An antibody Fv against 3-hydroxyanthranilate 3,4-dioxygenase

The binder covered a patch of 3-hydroxyanthranilate 3,4-dioxygenase formed by a helix near the N terminus and the neighbouring strands and loops, where charged side chains surround a few hydrophobic ones. All structures and binding effects here came from computation, not measurement.

Target: MRELKPFNFREWIDQHRHLLKPPVCNKQVFEDTEFIIMVVGGPNRRKDYHYDEGEEFFYQIEGDMVLKIMEDGKPKDIRIREGDIFLLPPRIPHSPQRFADTVGLVIERKRRPSEKDGLLWYCDNCSNLLYEEYFQLENIEKDLPPVFERFYSSKENRTCKKCGTVMEVP

Starting Fv: VH: EVQLLESGGGLVQPGGSLRLSCAASGFDVDANRLSWVRQAPGKGLEWVSAIRGSDDETYYADSVKGRFTISRDNSKNTLYLQMNSLRAEDTAVYYCAKFGLTRHYWGQGTLVTVSS VL: DIQMTQSPSSLSASVGDRVTITCRASQSIGNDLNWYQQKPGKAPKLLIYAASRRQSGVPSRFSGSGSGTDFTLTISSLQPEDFATYYCQQKGSNGRVTFGQGTKVEIK

The predicted pose of the binder on its target:
């Protein structure tokens, strides 16, 4: 059970900075909560887009990030600068791009039982959809890796049906 | 680890120009706020300039506005300070610095001397 | 621009003395105030961030206090290695940074 005791957030960030870089890159501030409050670092450049039915709140505490979104079939880059906040509406595919020695705050809500998360990949050349998979997200550490494996292990899935470009395995 | 290394200092005549460089490692210069701070001999620290995000968000102290230009080269992960119309009062050790929330980083500094 | 007025500009003290340095901002800056130590020939070293939080590795004899416009750095028992110049610093959200003029601490 959580202690009912406030703590200094800047000091907490400093104590956890070793987790805010590869291979981990993030740390939840509180576990098993209705608000999912994460501190996120980098570098982490991702090709996958994430989809969820809730809003996502972004605040850049140190340094910038770029949030790639897919809007009407076209990629857009949203730069969230140090000190900026941004609220992403529901159901917009998004792919965070994070840089070395940066610190962000992300707040999401716990998923309802009827809701599904998605992972999507788009062609680097023409933005055609390569693969999408929806699942009930209960545990990020357990639920995401199998989806990554199914996509990246299949050259067929990584091959764009429109232009033939093959996405490389990271 | 975050490291900053200044170079390009030297002796220059009044009215001359000089470009300082700050090579960065352990972070990306285009994703972080970076500053130039100077210290004249025997004097205190004076903030000179800062850049955040893209080059179109730059800030200058009144004492250097119009004469100095801060910039980045992302391919070299390097911060620059172009100093034009130099004056004797610009003589100082110039530091580049990264001022984070809980961690601050400084280079060792590079000396600029403006003298006839 | 926010101006930072630091006092005193210099002081002399003996080993073991309690030393107090003040910094006043021209307008409220909340707790966004940092304290630096600088020894001759060296780059400044961050001691205190967020007005009162010691940086890792900083001895417990250094403490900071204050909020709004009035801030204090205290050295509870001055040591020989504390001979240095101390600066307060404010970092604005607009990218501007302001330093106090410095306080030189000399050991008697």

Heavy and light mark binder residues, numbered sequentially along each chain rather than by an antibody scheme. Each step was made on the running best.

Our model suggested that the first change, heavy R103E, greatly hindered recognition of the target. Heavy Arg103 had formed a salt bridge with target Asp14 while lying against the like-charged Arg17. The glutamate variant could not be docked with confidence, so repulsion from Asp14 was only a plausible explanation.

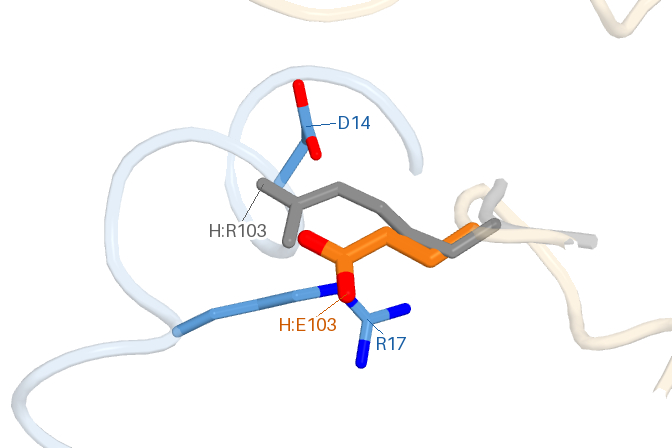
Heavy R103E near target Asp14 and Arg17, with the old side chain gray, the new one orange and target residues blue. These views use one predicted model apiece and draw its polar contacts as dashes; the text counts only contacts that most of the models share.

When heavy D30P+N32H went into the binder, predicted affinity rose sharply, and this became the running best. Heavy Asn32 had only grazed the target, whereas histidine hydrogen-bonded to the backbone of target Ala100 and rested against Asp101 and Thr102. Heavy Pro30 gave up a backbone hydrogen bond to target Arg79, while heavy Asp28 gained a bond to Ala100. This step alone could not divide the credit.

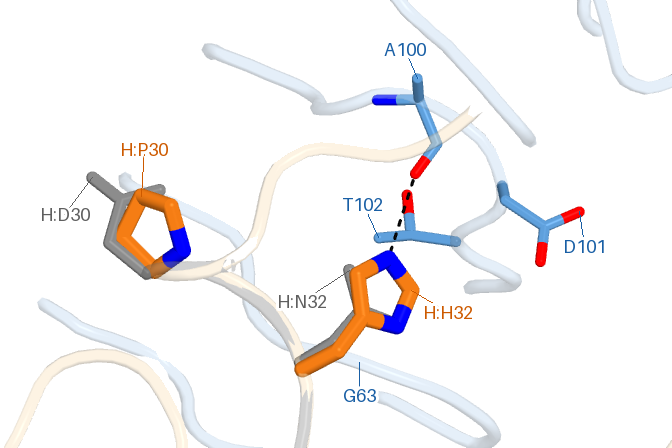
Heavy D30P+N32H beside target Ala100, Asp101 and Thr102.

When heavy G100Y was introduced, modelled binding was greatly weakened. Tyrosine pressed against target Glu62, which glycine had hardly reached, but heavy Leu101 lost target Ile61 and heavy Asp55 lost its packing against Arg81. The ring probably displaced its neighbours.

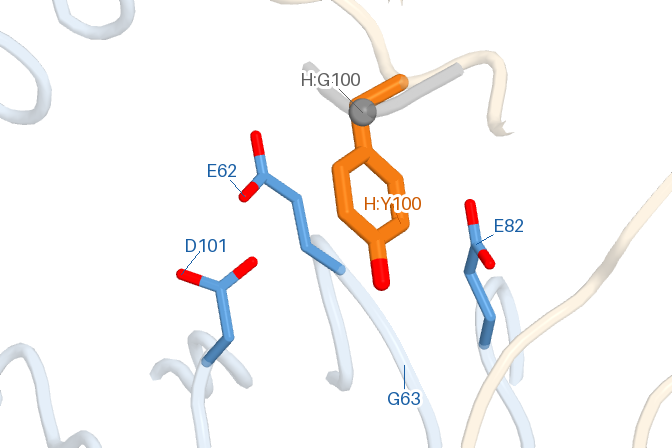
Heavy G100Y with target Glu62, Gly63, Glu82 and Asp101.

Heavy S54L was predicted to enhance affinity and was carried forward. Leucine kept the backbone hydrogen bond to target Asp64, trading serine's other bond to it and a contact with Arg79 for packing against Asp64 and Phe99. Covering the aromatic ring with a nonpolar side chain probably helped. Heavy Lys98 also gained a salt bridge to target Glu62.

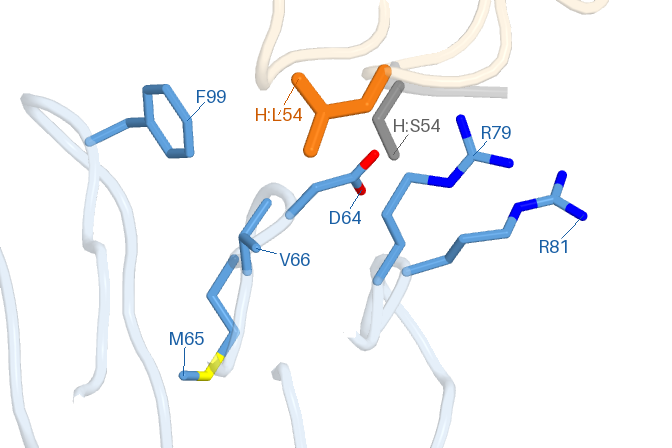
Heavy S54L near target Asp64, Val66, Arg79 and Phe99.

The model suggested that light R53T did not affect recognition, and the running best stayed. Arginine had touched target Asn8 and paired with Glu11, while threonine merely leaned on Glu11. That salt bridge was apparently dispensable.

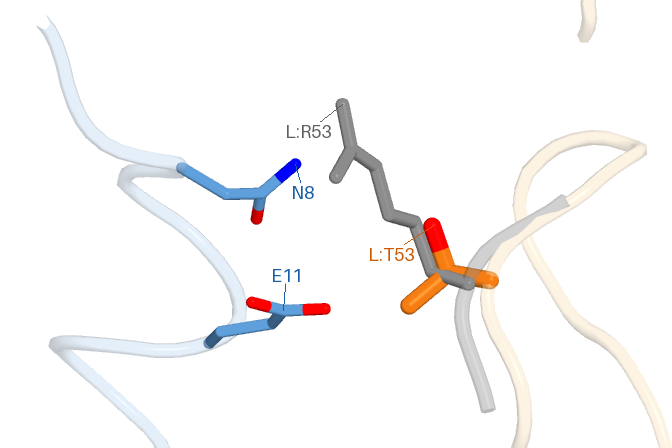
Light R53T beside target Asn8 and Glu11.

With heavy H32N in the binder, predicted affinity fell. Asparagine still bonded to the backbone of target Ala100 but lacked the ring's contacts with Asp101 and Thr102. Because heavy Pro30 remained, this reversal showed that histidine itself contributed, probably through packing.

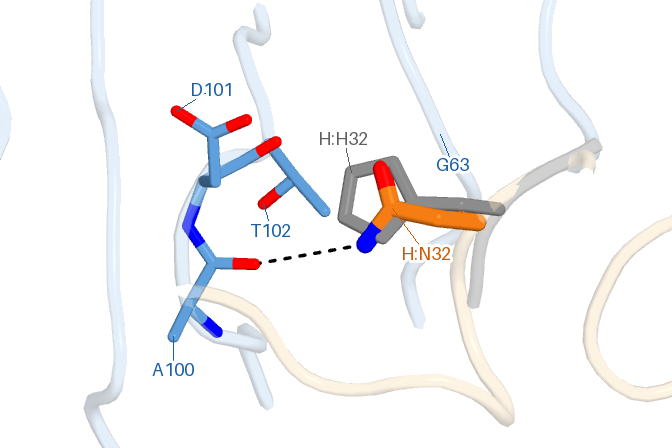
Heavy H32N with target Ala100, Asp101 and Thr102.

Introducing heavy D55L+L101P+R103Q with light S56T weakened computed binding severely. Heavy Leu55 could not keep the salt bridge to target Arg81, and heavy Gln103 reduced the one with Asp14 to a hydrogen bond. Heavy Pro101 lost leucine's contacts with target Arg10 and Ile61 and its backbone bond to Glu62. Light residue 56 made no lasting contact either way. No single change could be blamed.

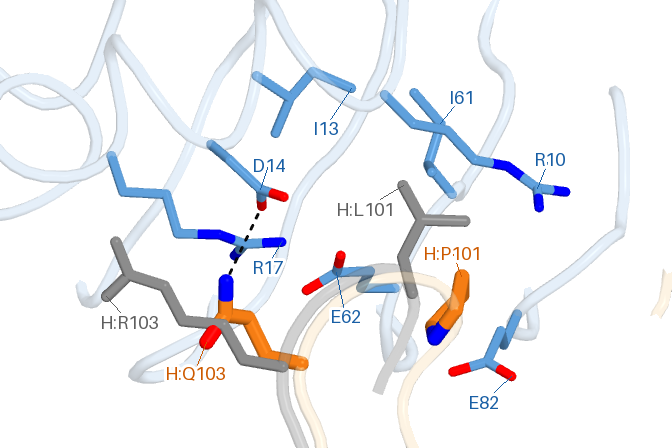
Heavy L101P+R103Q among target Arg10, Asp14, Arg17, Ile61 and Glu62.

Light D32E+R53T was affinity-neutral in the modelled complex and was not kept. The longer light Glu32 reached target Arg10, which aspartate had not held steadily in this design, while light Thr53 again gave up the salt bridge to Glu11. The new ion pair brought no evident benefit.

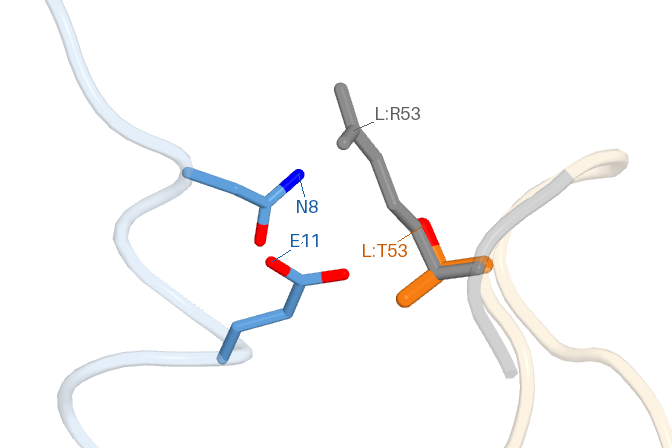
Light R53T with target Asn8 and Glu11.

Our model indicated that heavy A31G with light R53T hindered recognition. Glycine preserved the backbone-to-backbone hydrogen bond with target Asp64 but lost alanine's contact with Phe99. Light R53T had been neutral alone, so the missing methyl group was the likelier cause in this setting. New contacts, including heavy Pro30 with target Phe99 and light Lys91 with Glu82, did not compensate.

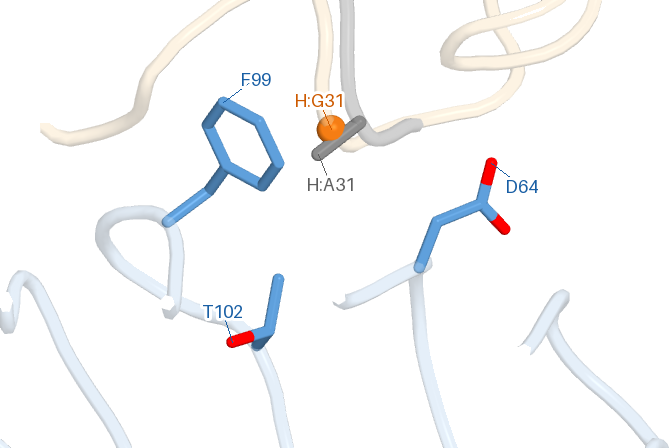
Heavy A31G near target Asp64, Phe99 and Thr102.

When heavy F27L+A31Q+D55H+L101F was put in, expected affinity dropped. Heavy Phe101 touched more of the target, adding Ile13, and heavy Gln31 kept its hold on Asp64 and Phe99. However, heavy Leu27 drew back from target Asp101 and heavy His55 lost Arg81. Heavy Leu54 also slipped off target Phe99, and heavy Thr102 lost its bond to Asp14. The larger side chains may have unsettled the fit, though none was tested alone.

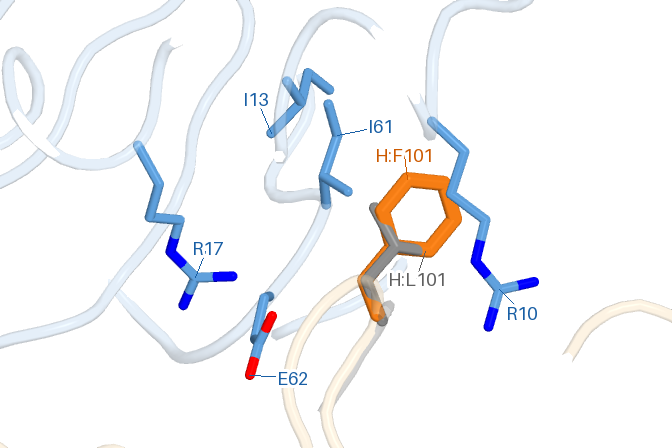
Heavy L101F among target Arg10, Ile13, Ile61 and Glu62.

When heavy A31G+R52G+D55G and light R53T were introduced, predicted binding improved, and all four joined the running best. Heavy Arg52 had bonded to the backbone of target Glu82 but sat close to the like-charged Arg81, the salt-bridge partner of heavy Asp55. The glycines gave up these interactions, while heavy Gly53 gained a backbone bond to target Asp64 and heavy Leu54 reached Val66. Since heavy A31G with light R53T had fared worse, heavy R52G+D55G together appeared responsible, perhaps by easing repulsion and letting the loop settle closer.

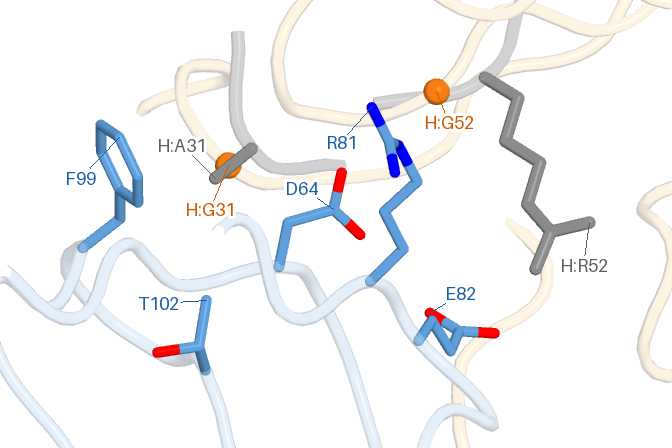
Heavy A31G+R52G near target Asp64, Arg81, Glu82 and Phe99.

Heavy K98P+G100N was computed to reduce affinity. Proline removed the salt bridge from heavy Lys98 to target Glu62, and asparagine only brushed Glu82. Heavy Leu101 lost target Ile13, Ile61 and its backbone bond to Glu62, suggesting a reshaped loop that a new salt bridge from heavy Arg103 to target Asp101 could not rescue.

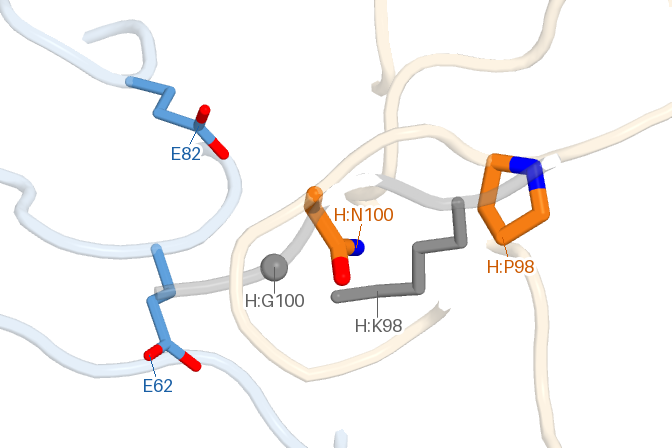
Heavy K98P+G100N beside target Glu62 and Glu82.

The model suggested that heavy G31D+G53D+L54F with light T53S strongly hindered recognition. All three original heavy residues had made backbone bonds to target Asp64, and light Thr53 had touched Glu11. No reliable complex emerged, leaving the new contacts unknown. Two added carboxylates near Asp64 may have been repelled, or the phenylalanine may have been too bulky.

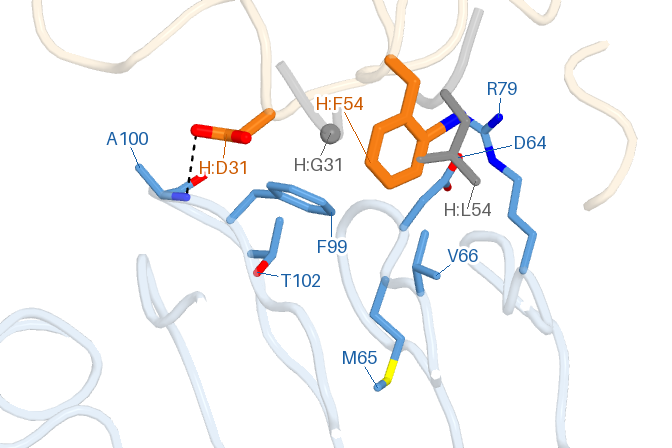
Heavy G31D+L54F near target Asp64, Val66, Arg79 and Phe99.

With light V97T in the binder, predicted affinity held, and the change was not adopted. Neither side chain steadily touched the target. The salt bridge from light Asp32 to target Arg10, present in this running best, disappeared without apparent cost.

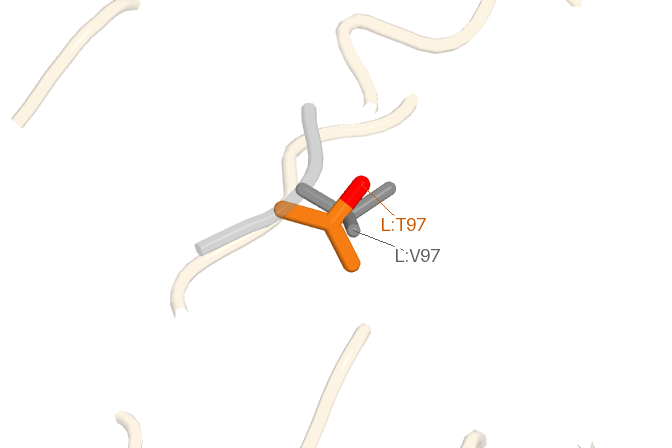
Light V97T, with no target residue close enough to be drawn.

Introducing heavy F27W left modelled binding essentially unchanged, so it was set aside. Both rings only skimmed target Asp101, and the extra bulk found nothing more to grip. Light Ala50 and Thr53 lost their contacts with target Arg10 and Glu11 with little net effect.

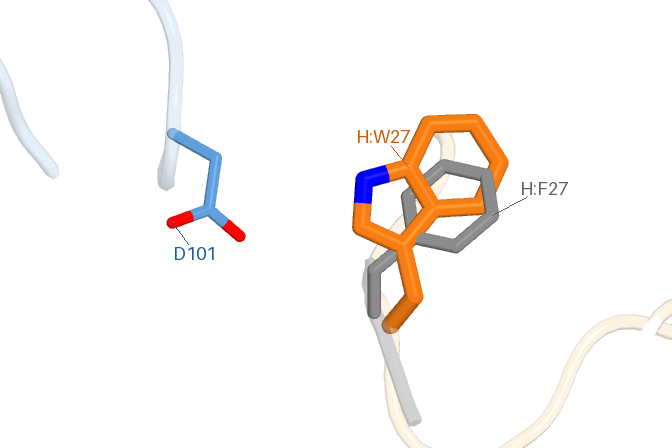
Heavy F27W beside target Asp101.

Heavy L101Y with light D32A was an affinity-reducing combination in the predicted complex. Tyrosine retained leucine's packing against target Arg10, Ile13, Ile61 and Glu62 but lost the backbone bond to Glu62. Light Ala32 could not pair with target Arg10. That pair had seemed expendable earlier, so suspicion fell on the tyrosine, although it was not isolated.

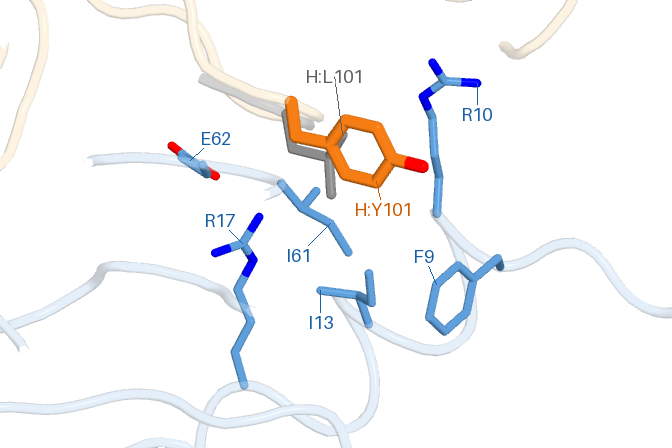
Heavy L101Y among target Arg10, Ile13, Ile61 and Glu62.

The best design overall carried heavy D30P+A31G+N32H+R52G+S54L+D55G and light R53T. It had a confidently modelled interface and was predicted to bind far better than the start.

Final Fv: VH: EVQLLESGGGLVQPGGSLRLSCAASGFDVPGHRLSWVRQAPGKGLEWVSAIGGLGDETYYADSVKGRFTISRDNSKNTLYLQMNSLRAEDTAVYYCAKFGLTRHYWGQGTLVTVSS VL: DIQMTQSPSSLSASVGDRVTITCRASQSIGNDLNWYQQKPGKAPKLLIYAASTRQSGVPSRFSGSGSGTDFTLTISSLQPEDFATYYCQQKGSNGRVTFGQGTKVEIK

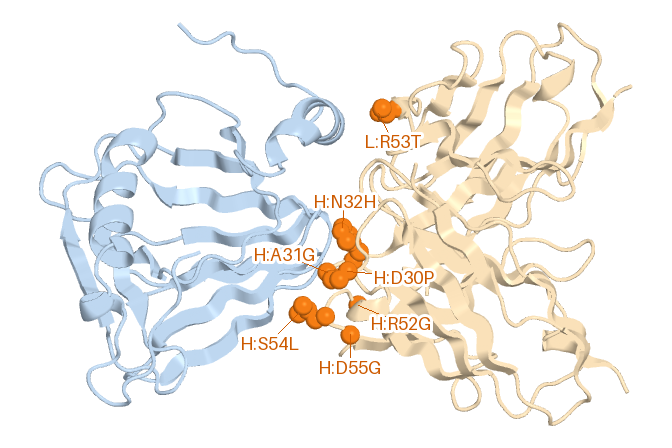
The final complex, with the target pale blue, the binder pale orange and side chains that differ from the start as orange spheres.

Overall, the predictions favored an interface carried by the heavy loops. Heavy 31, 53 and 54 offered backbone bonds to target Asp64, with leucine at 54 covering Val66 and Phe99 and histidine at 32 lying against Asp101 and Thr102. Leucine at heavy 101 fitted among target Arg10, Ile13, Ile61 and Glu62, and heavy Thr102 bonded to Asp14 and Arg17. Positive side chains at heavy 33, 98 and 103 met target Glu82, Glu62 and Asp14, while acidic ones at heavy 56 and 57 met the Arg79 and Arg81 patch. Glycine was favored at heavy 100, and jointly at 52 and 55. The light-chain salt bridges to target Arg10 and Glu11 seemed to matter little.

The predictions argued against glutamate at heavy 103 and bulk at heavy 100. Less certainly, since these came only in combinations, they disfavored acids near target Asp64, aromatic rings at heavy 101 and proline at heavy 98 or 101.